Single and paired substitutions in a nanobody directed at an RlpA family protein

The target is the septal ring lytic transglycosylase RlpA family protein from Paenimyroides ceti; the sequence shown may be one domain of it.

Target sequence: MNLRYNPILLILISFIFIGCKSTQNKSKTSFKSEVFACYYHDKFNGRKTASGAKFSNHKLTAAHKTLAFGTKLRVTNVVNNKSVDVIVNDRGPFSKGLELDLSKKAFMKITDDKKHGRLKVTIEKLN

Starting nanobody, the first template, numbered sequentially along the chain: DVQLQASGGGSVQAGGSLRLSCVASQNIVNLYFMGWYRQVPGSQRERVALIAGIRTKYAGSVEGRFTISRDNAKNSIYLQMNNLKPEDSAVYYCRAQLTDSYWGQGTQVTVSS

This is the structural model for those sequences.
């Protein structure tokens, strides 16, 4: 009886070892943690944002102080862990105590109390 | 470096109007917090009007009389000043602010009784 070594087993061991050298991933867990978000008043509906878009509180959008327009964000309320995805299309807010302005639709999707004027959130960049 | 050039100052009688313009050397007026400030000799510069995105903010003394606006295509901001009063006389400056600040050279506004 001829004992044959299986060369496929050596290839599988080598493949497993190569898999431990993944490319370096940048941390994508969060962009900002435990910062505050407000929302736009309905009086702003139809006005032009900084990006030139027509603002609507019925869309899922945000203002940010520095992020490029078209940036996608996942915004998570730290109290209830609810999230919403928004697109940055505007500049602001003015207050140093606020990181983000959400459209009303985005804010109300994640609020733990409709009477809140602002939420503590974690922000993650998706693109 | 960002350069800002303010213009449109002049002399006007009380109750009159002026429009100030500020042109930036780079396409930044939609990206930065933009504003108008004013200074009389011997005083600190005071904030008059701010624009960032869709939102504006005004000093209480000018609210309802002054309007800040932005034109991204012309890389400019404006200050429409209506119902001018002698106490509005000052050198007006535009500012672009993000992490750093850039200031325009001033334009003089003089309102006579």
């Amino acid at each position: 009886m001829n004992l044959r070594y299986n060369p496929i087993l050596l290839i599988l061991i080598s493949f497993i070892f190569i898999g431990c050298k993944s490319t370096q991933n940048k941390s994508k867990t969060s962009f900002k943690s435990e910062v505050f978000a407000c929302y736009y008043h309905d009086k702003f509906n139809g006005r032009k944002t900084a990006s030139g878009a027509k603002f609507s509180n019925h869309k899922l959008t945000a203002a940010h102080k520095t992020l490029a327009f078209g940036t996608k964000l996942r915004v998570t309320n730290v109290v209830n862990n609810k999230s919403v995805d928004v697109i940055v299309n505007d500049r602001g807010p003015f207050s140093k105590g606020l990181e983000l302005d959400l459209s009303k639709k985005a804010f109300m999707k994640i609020t733990d109390d409709k009477k809140h004027g602002r939420l503590k959130v974690t922000i993650e960049k998706l693109n | 470096d960002v350069q800002l050039q303010a213009s449109g100052g002049g002399s006007v009688q009380a109750g009159g109007s002026l429009r100030l313009s500020c042109v930036a050397s780079q396409n930044i007026v939609n990206l930065y917090f933009m504003g108008w400030y004013r200074q009389v000799p011997g005083s600190q510069r005071e904030r008059v009007a701010l624009i960032a995105g869709i939102r504006t903010k005004y000093a209480g003394s000018v609210e309802g009389r002054f309007t800040i606006s932005r034109d991204n295509a012309k890389n400019s901001i404006y200050l429409q000043m209506n119902n001018l009063k002698p106490e509005d006389s000052a050198v007006y400056y535009c500012r672009a602010q993000l992490t750093d600040s850039y200031w325009g050279q001033g334009t003089q506004v003089t309102v006579s009784s």

Both the structures and the effects on binding described here are computed from models, and none has been tested by experiment.

1. It is the G53→A, I54→L mutant whose binding to the target is assessed here, and that binding is predicted to be far weaker than the template's. The template is therefore kept. Both residues sit in CDR2. In the template, G53 only grazes the target's A50, D90 and R91, while I54 rests against the target's Y40, F44, R47 and F55. In the mutant neither new side chain can be placed reliably, so its contacts cannot be read. A53 may be too large for a spot where glycine lies so close to the target, but the pair was changed together and neither substitution can be singled out.

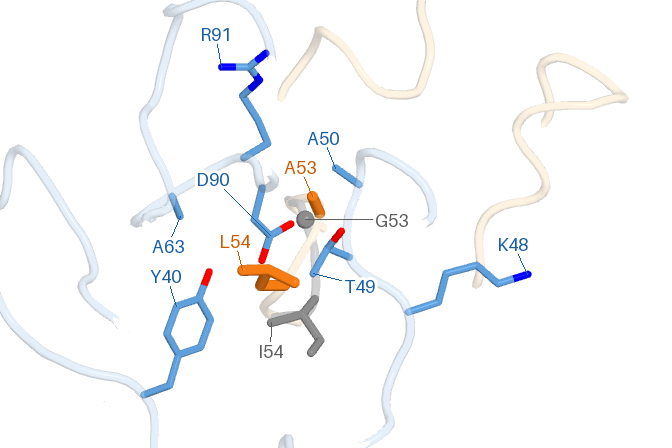
G53→A and I54→L laid onto the template's pose, with the old side chains in gray, the new ones in orange and target residues including A50, D90 and R91 in blue. In every panel, a dashed line is a polar contact in that particular model; some don't hold up in repeat predictions, and the text doesn't count them.

2. If N30→G and L31→G are made together in CDR1, the binder is predicted to bind the target about equally well. The mutant is not carried forward. N30 has only slight contact with the target's A50 and F69, and G30 keeps it. L31 lays its side chain on the target's F69 and also makes a hydrogen bond through its own backbone to the target's R91. G31 loses the first contact and retains the second. The leucine side chain thus appears to contribute little here, perhaps because the backbone bond does not depend on it.

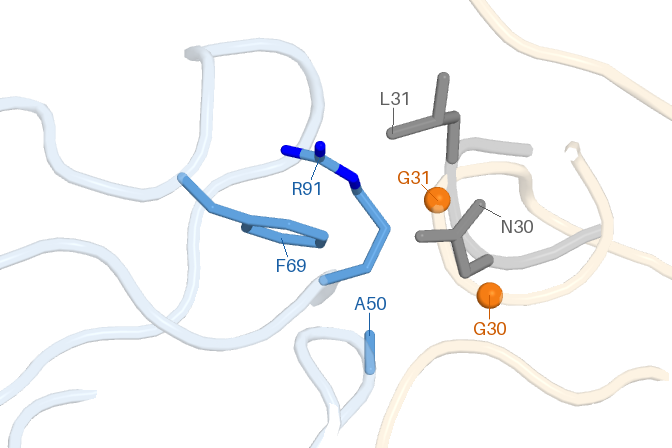
N30→G and L31→G in CDR1, shown with the target's A50, F69 and R91.

3. All told, the L31→A mutant is predicted to bind the target more strongly, and it becomes the new template. The substitution removes the leucine's contact with the target's F69 and, in this model, the backbone hydrogen bond to the target's R91, which A31 now only brushes. Nearby, the binder's Y32 gains contact with the target's T66, while F33 gives up the target's K65, G92 and P93. The contact list shows more losses than gains, so it does not fully explain the result. One possibility is that a smaller residue at 31 lets Y32 settle better.

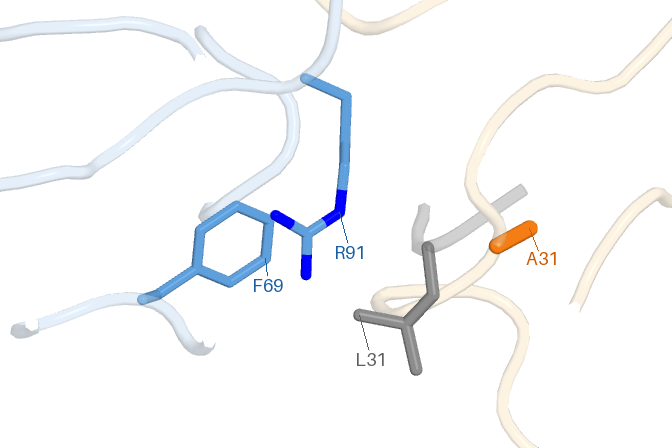
L31→A in CDR1, shown with the target's F69 and R91.

4. Bottom line on R55→G with L98→Y: improved binding, by prediction, and the double mutant becomes the template. R55, in CDR2, lies against the target's F94 and forms a salt bridge with the target's D101. G55 gives up that charge pairing and keeps only a slight touch on F94. In CDR3, neither L98 nor Y98 holds a lasting contact with the target. The salt bridge is evidently dispensable in this pairing, perhaps because holding a long, charged side chain in place offsets what it earns. How much each substitution contributes remains open.

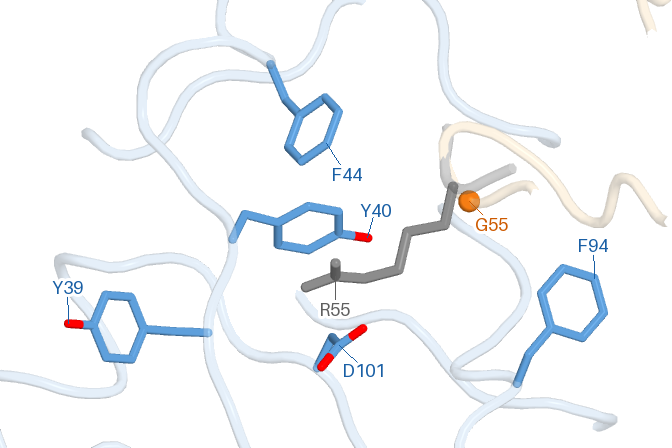
R55→G in CDR2, shown with target residues including F44, F94 and D101.

5. After I54→F and G55→S, the affinity for the target is predicted to be far lower, and the template stands. In CDR2, I54 rests against the target's Y40, F44, R47, K48, T49 and F55, and F54 touches the same six residues. S55 meets the target's F94 more fully than G55 does. On contacts alone the mutant looks no poorer, so they do not explain the loss. Nor does this pair show which substitution is responsible.

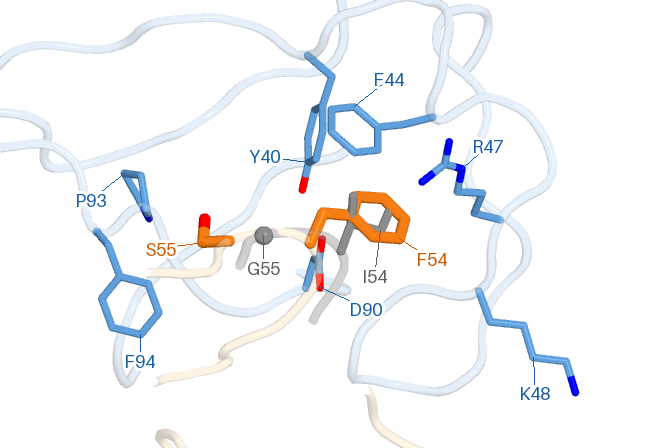
I54→F and G55→S in CDR2, shown with target residues including Y40, F44, R47 and F94.

6. It is the I54→F mutant, with G55 left in place, whose binding to the target is assessed here, and that binding is predicted to be far weaker than the template's. The template is unchanged. I54 fills a patch made by the target's Y40, F44, R47, K48, T49 and F55, whereas the position of F54 cannot be modelled with confidence. Phenylalanine is nonpolar too, so greasiness alone does not seem to satisfy this site. Its larger, flat ring may simply suit the patch less well than a branched aliphatic chain.

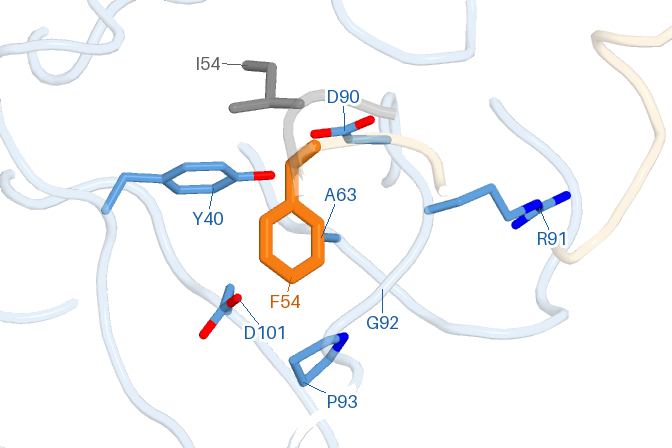
I54→F laid onto the template's pose, shown with target residues including Y40, D90 and R91.

7. If G55→S is made alone, the binder is predicted to bind the target better, and this mutant becomes the template. G55, in CDR2, has only a glancing contact with the target's F94; S55 rests against it properly. Serine adds a small side chain where glycine has none, which probably accounts for the fuller contact. With this substitution favorable by itself, the large predicted loss in the earlier F54, S55 pair points to F54.

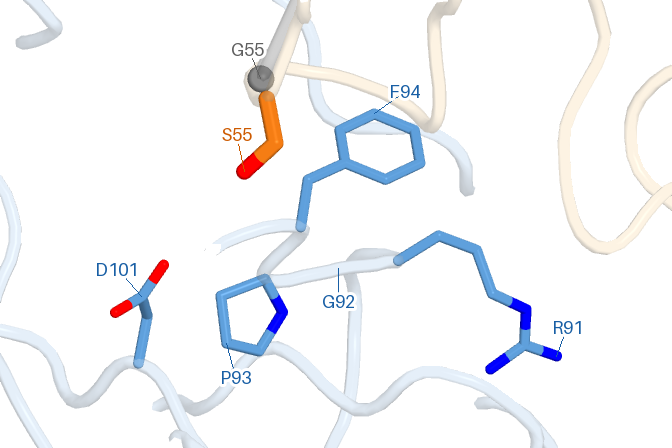
G55→S in CDR2, shown with target residues including R91, F94 and D101.

8. All told, the Y32→M, F33→L mutant is predicted to bind the target far more weakly, and the template is retained. Both positions are in CDR1. Y32 lies against the target's T66 and R91, and F33 against the target's F94. Neither M32 nor L33 can be placed reliably. The pair exchanges two aromatic rings for flexible or branched aliphatic chains, so lost aromatic contact with R91 and F94 is a reasonable suspect. The two effects cannot be separated here.

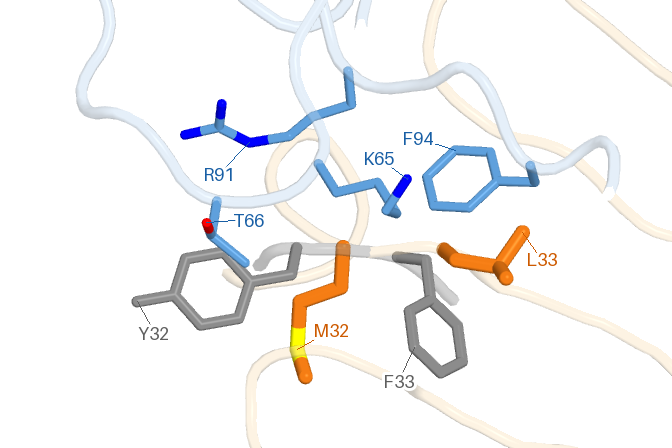
Y32→M and F33→L in CDR1, shown with the target's K65, T66, R91 and F94.

9. Bottom line on Y32→N: much poorer binding, by prediction, and the template stays. Y32 bridges the target's T66 and R91. N32 still reaches T66 and picks up the target's K65, but loses R91. Asparagine is polar, yet it is small and has no ring. The likely cost is the aromatic surface that tyrosine offers to the positively charged R91.

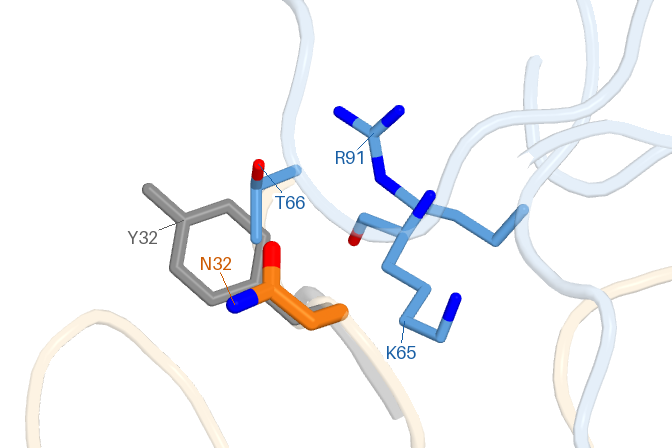
Y32→N in CDR1, shown with the target's K65, T66 and R91.

10. After G53→A and I54→K, the affinity for the target is predicted to be far lower, and the template is kept. G53 sits lightly beside the target's T49, A50 and D90, while I54 occupies the patch of Y40, F44, R47, K48, T49 and F55. Neither replacement has a dependable modelled position. Lysine would bring a positive charge to a patch that already holds the target's R47 and K48, so repulsion is plausible. A53 may add to the damage, and this pair cannot divide the blame.

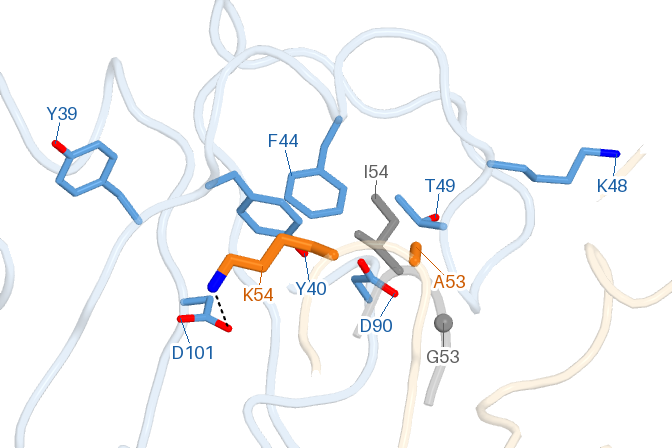
G53→A and I54→K in CDR2, shown with target residues including Y40, F44, K48 and D90.

11. It is the L50→M mutant whose binding to the target is assessed here, and that binding is predicted to be far weaker than the template's. The template does not change. L50, in CDR2, lies against the target's F94, and so does M50. Both side chains are nonpolar and similar in size, and the recorded contact is the same, so the contacts give no reason for so large a drop. Methionine's greater flexibility may matter, but that is only a suggestion.

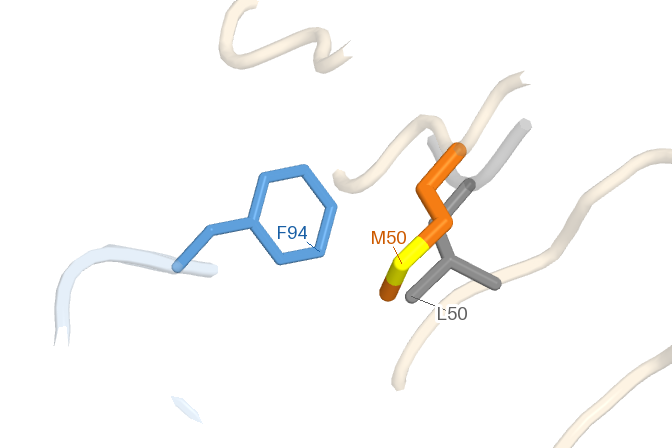
L50→M in CDR2, shown with the target's F94.

12. If Y32→L is made, the binder is predicted to bind the target far worse, and the template remains in place. Y32 contacts the target's T66 and R91 from CDR1; L32 has no position that can be trusted. Leucine is bulky and nonpolar but lacks both the ring and the hydroxyl of tyrosine. Since asparagine also fails here in the predictions, neither polarity nor greasy bulk alone seems enough, which fits a need for the aromatic ring.

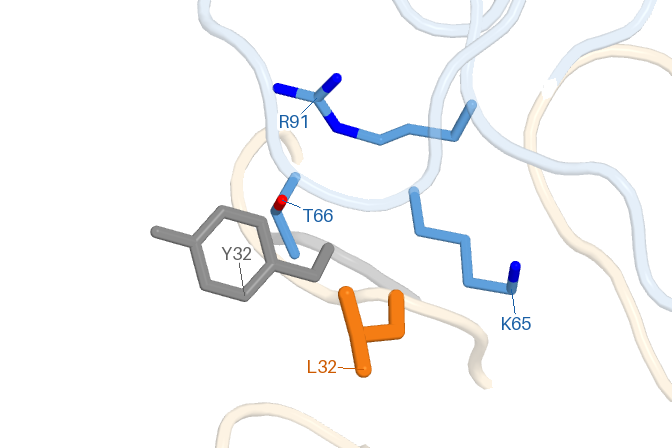
Y32→L in CDR1, shown with the target's K65, T66 and R91.

13. All told, the I54→L, S101→D mutant is predicted to bind the target more strongly, and it becomes the template. L54 keeps every contact of I54, with the target's Y40, F44, R47, K48, T49 and F55, and its backbone gains a hydrogen bond to the target's D90. In CDR3, neither S101 nor D101 of the binder holds a lasting contact with the target. The added bond may help, and leucine preserves the aliphatic character of the site. Still, the substitutions came together, so the gain belongs to the pair.

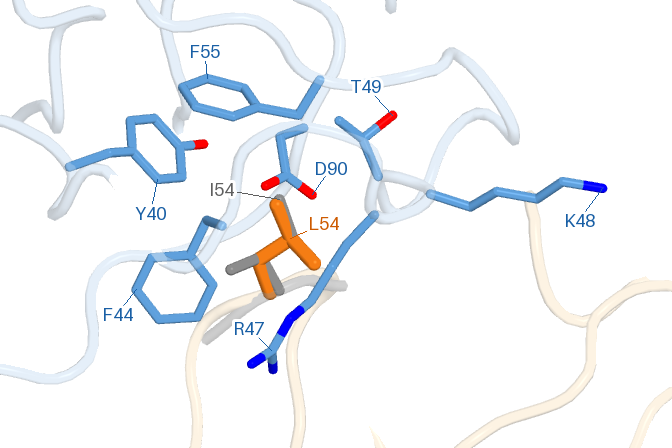
I54→L in CDR2, shown with target residues including Y40, F44, F55 and D90.

14. Bottom line on I51→R: much poorer binding, by prediction, with the template retained. I51, in CDR2, only skims the target's F94, and R51 does no more. The recorded change lies elsewhere: the side chain of the binder's R70, in the framework, loses its hydrogen bond to the backbone of the target's A50. Replacing a nonpolar residue with a long, charged one may disturb the surrounding surface, and the lost bond is consistent with that.

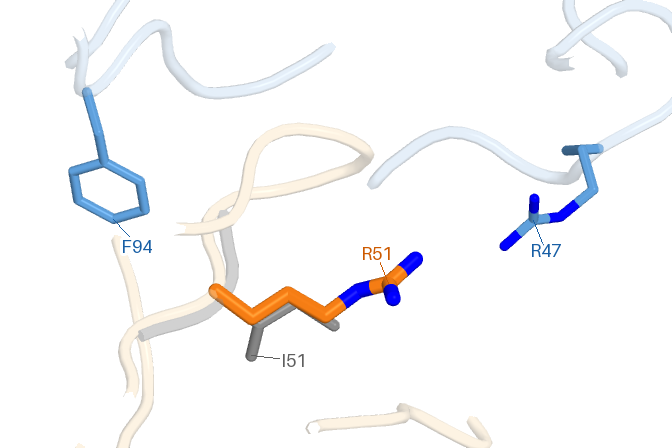
I51→R in CDR2, shown with the target's R47 and F94.

15. After S55→R, the affinity for the target is predicted to be lower, and the template stays. R55 looks well connected: it keeps S55's contact with the target's F94, forms a salt bridge with the target's D101, and hydrogen-bonds through its side chain to the backbone of the target's Y39. Elsewhere, however, the binder's F33 loses F94, L54 loses K48, and R70 loses its bond to the backbone of A50. The large side chain's new polar contacts probably come at the expense of these neighbors.

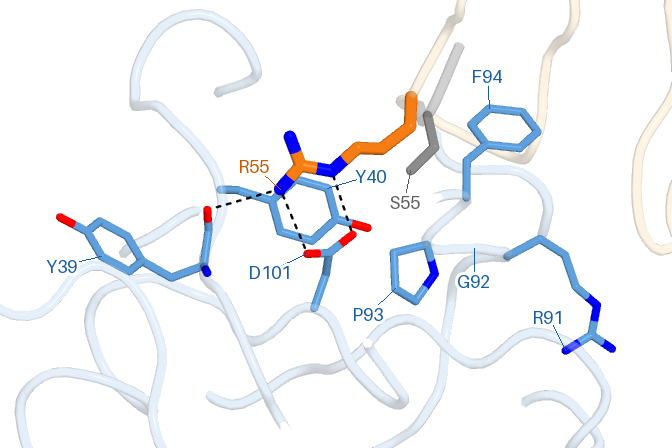
S55→R in CDR2, shown with target residues including Y39, F94 and D101.

16. It is the G53→L mutant whose binding to the target is assessed here, and that binding is predicted to be far weaker than the template's. The template is unchanged. G53 lies lightly against the target's T49, A50, D90 and R91, and L53 cannot be placed with confidence. With no other substitution present, the loss belongs to this position. A bulky side chain probably has no room where glycine already runs so near the target.

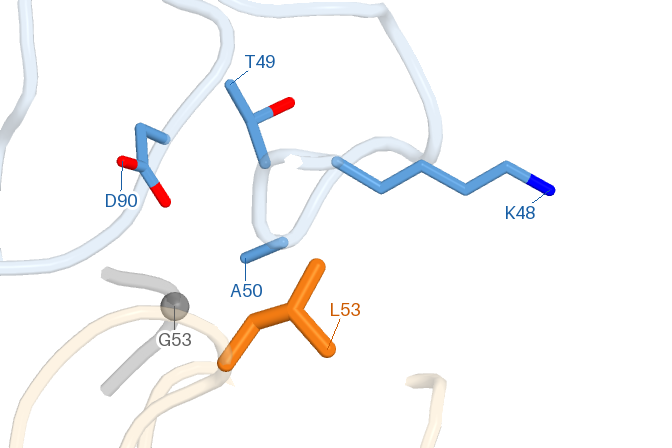
G53→L in CDR2, shown with the target's K48, T49, A50 and D90.

17. If A52→L and G53→V are made, the binder is predicted to bind the target far worse, and the template is not replaced. A52 rests on the target's R91 and F94, while G53 touches T49, A50, D90 and R91 lightly. Neither L52 nor V53 has a reliable modelled position. Both substitutions add bulk to a closely approached stretch of CDR2, and crowding is the likely trouble. The result for L53 makes V53 a strong suspect, but L52 is not cleared.

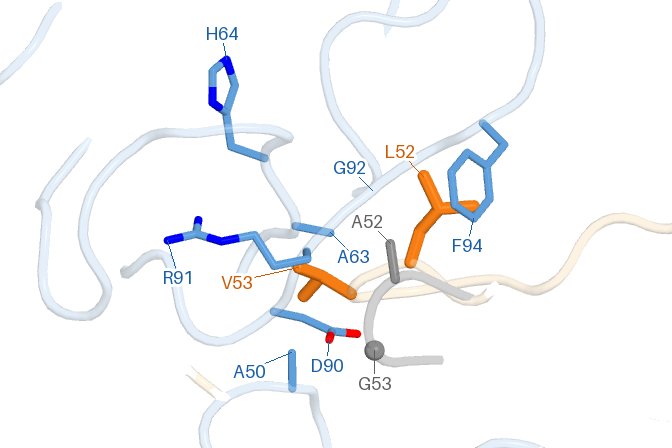
A52→L and G53→V laid onto the template's pose, shown with target residues including A50, D90, R91 and F94.

The best design overall is the I54→L, S101→D mutant of trial 13, which also carries A31, S55 and Y98. Its predicted binding is far stronger than that of the starting nanobody.

Final sequence: DVQLQASGGGSVQAGGSLRLSCVASQNIVNAYFMGWYRQVPGSQRERVALIAGLSTKYAGSVEGRFTISRDNAKNSIYLQMNNLKPEDSAVYYCRAQYTDDYWGQGTQVTVSS

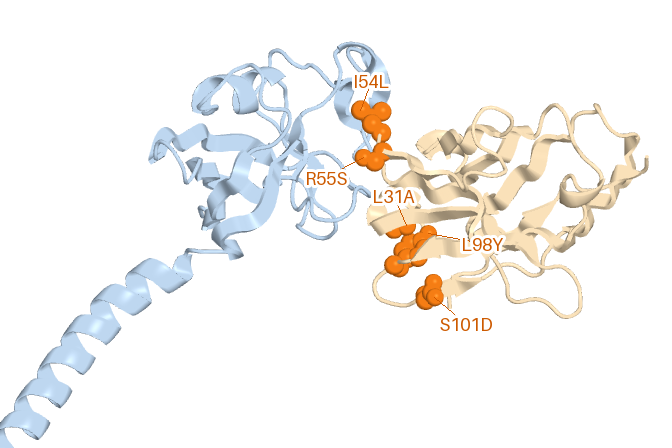
The whole final complex, with the target in pale blue, the binder in pale orange and the side chains that differ from the start as orange spheres.

What this target wants from a binder, so far as the predictions show, is a compact CDR2 flanked by an aromatic CDR1. Position 54 carries the broadest contact, over the target's Y40, F44, R47, K48, T49 and F55. The predictions favor an aliphatic side chain there and disfavor phenylalanine; lysine also fared badly, though only alongside A53. Leucine is part of the best design, but its value apart from D101 is unproven, and it failed earlier in company with A53.

Position 53 should stay glycine: leucine alone is strongly disfavored, and alanine and valine appear only in losing pairs. Position 55 favors a small residue, with serine predicted to be better than either glycine or arginine, even though arginine can reach the target's D101. Around the target's F94, L50 is worth keeping, since even methionine is predicted to cost a great deal. A52 and F33 also touch F94, but each was changed only in a pair, so their importance is likely rather than shown.

In CDR1, Y32 should remain tyrosine, facing the target's T66 and R91; asparagine and leucine are each strongly disfavored. Position 31 does not need its leucine, and alanine is favored. The framework residues R70 and N72 both hydrogen-bond through their side chains to the backbone of the target's A50. Neither was varied, but R70's bond disappears in two of the weaker mutants, so it seems prudent to protect it. Above all, the predictions warn against adding bulk at 53 or a long charged side chain at 51 or 55, and against judging a substitution only by the contacts it gains.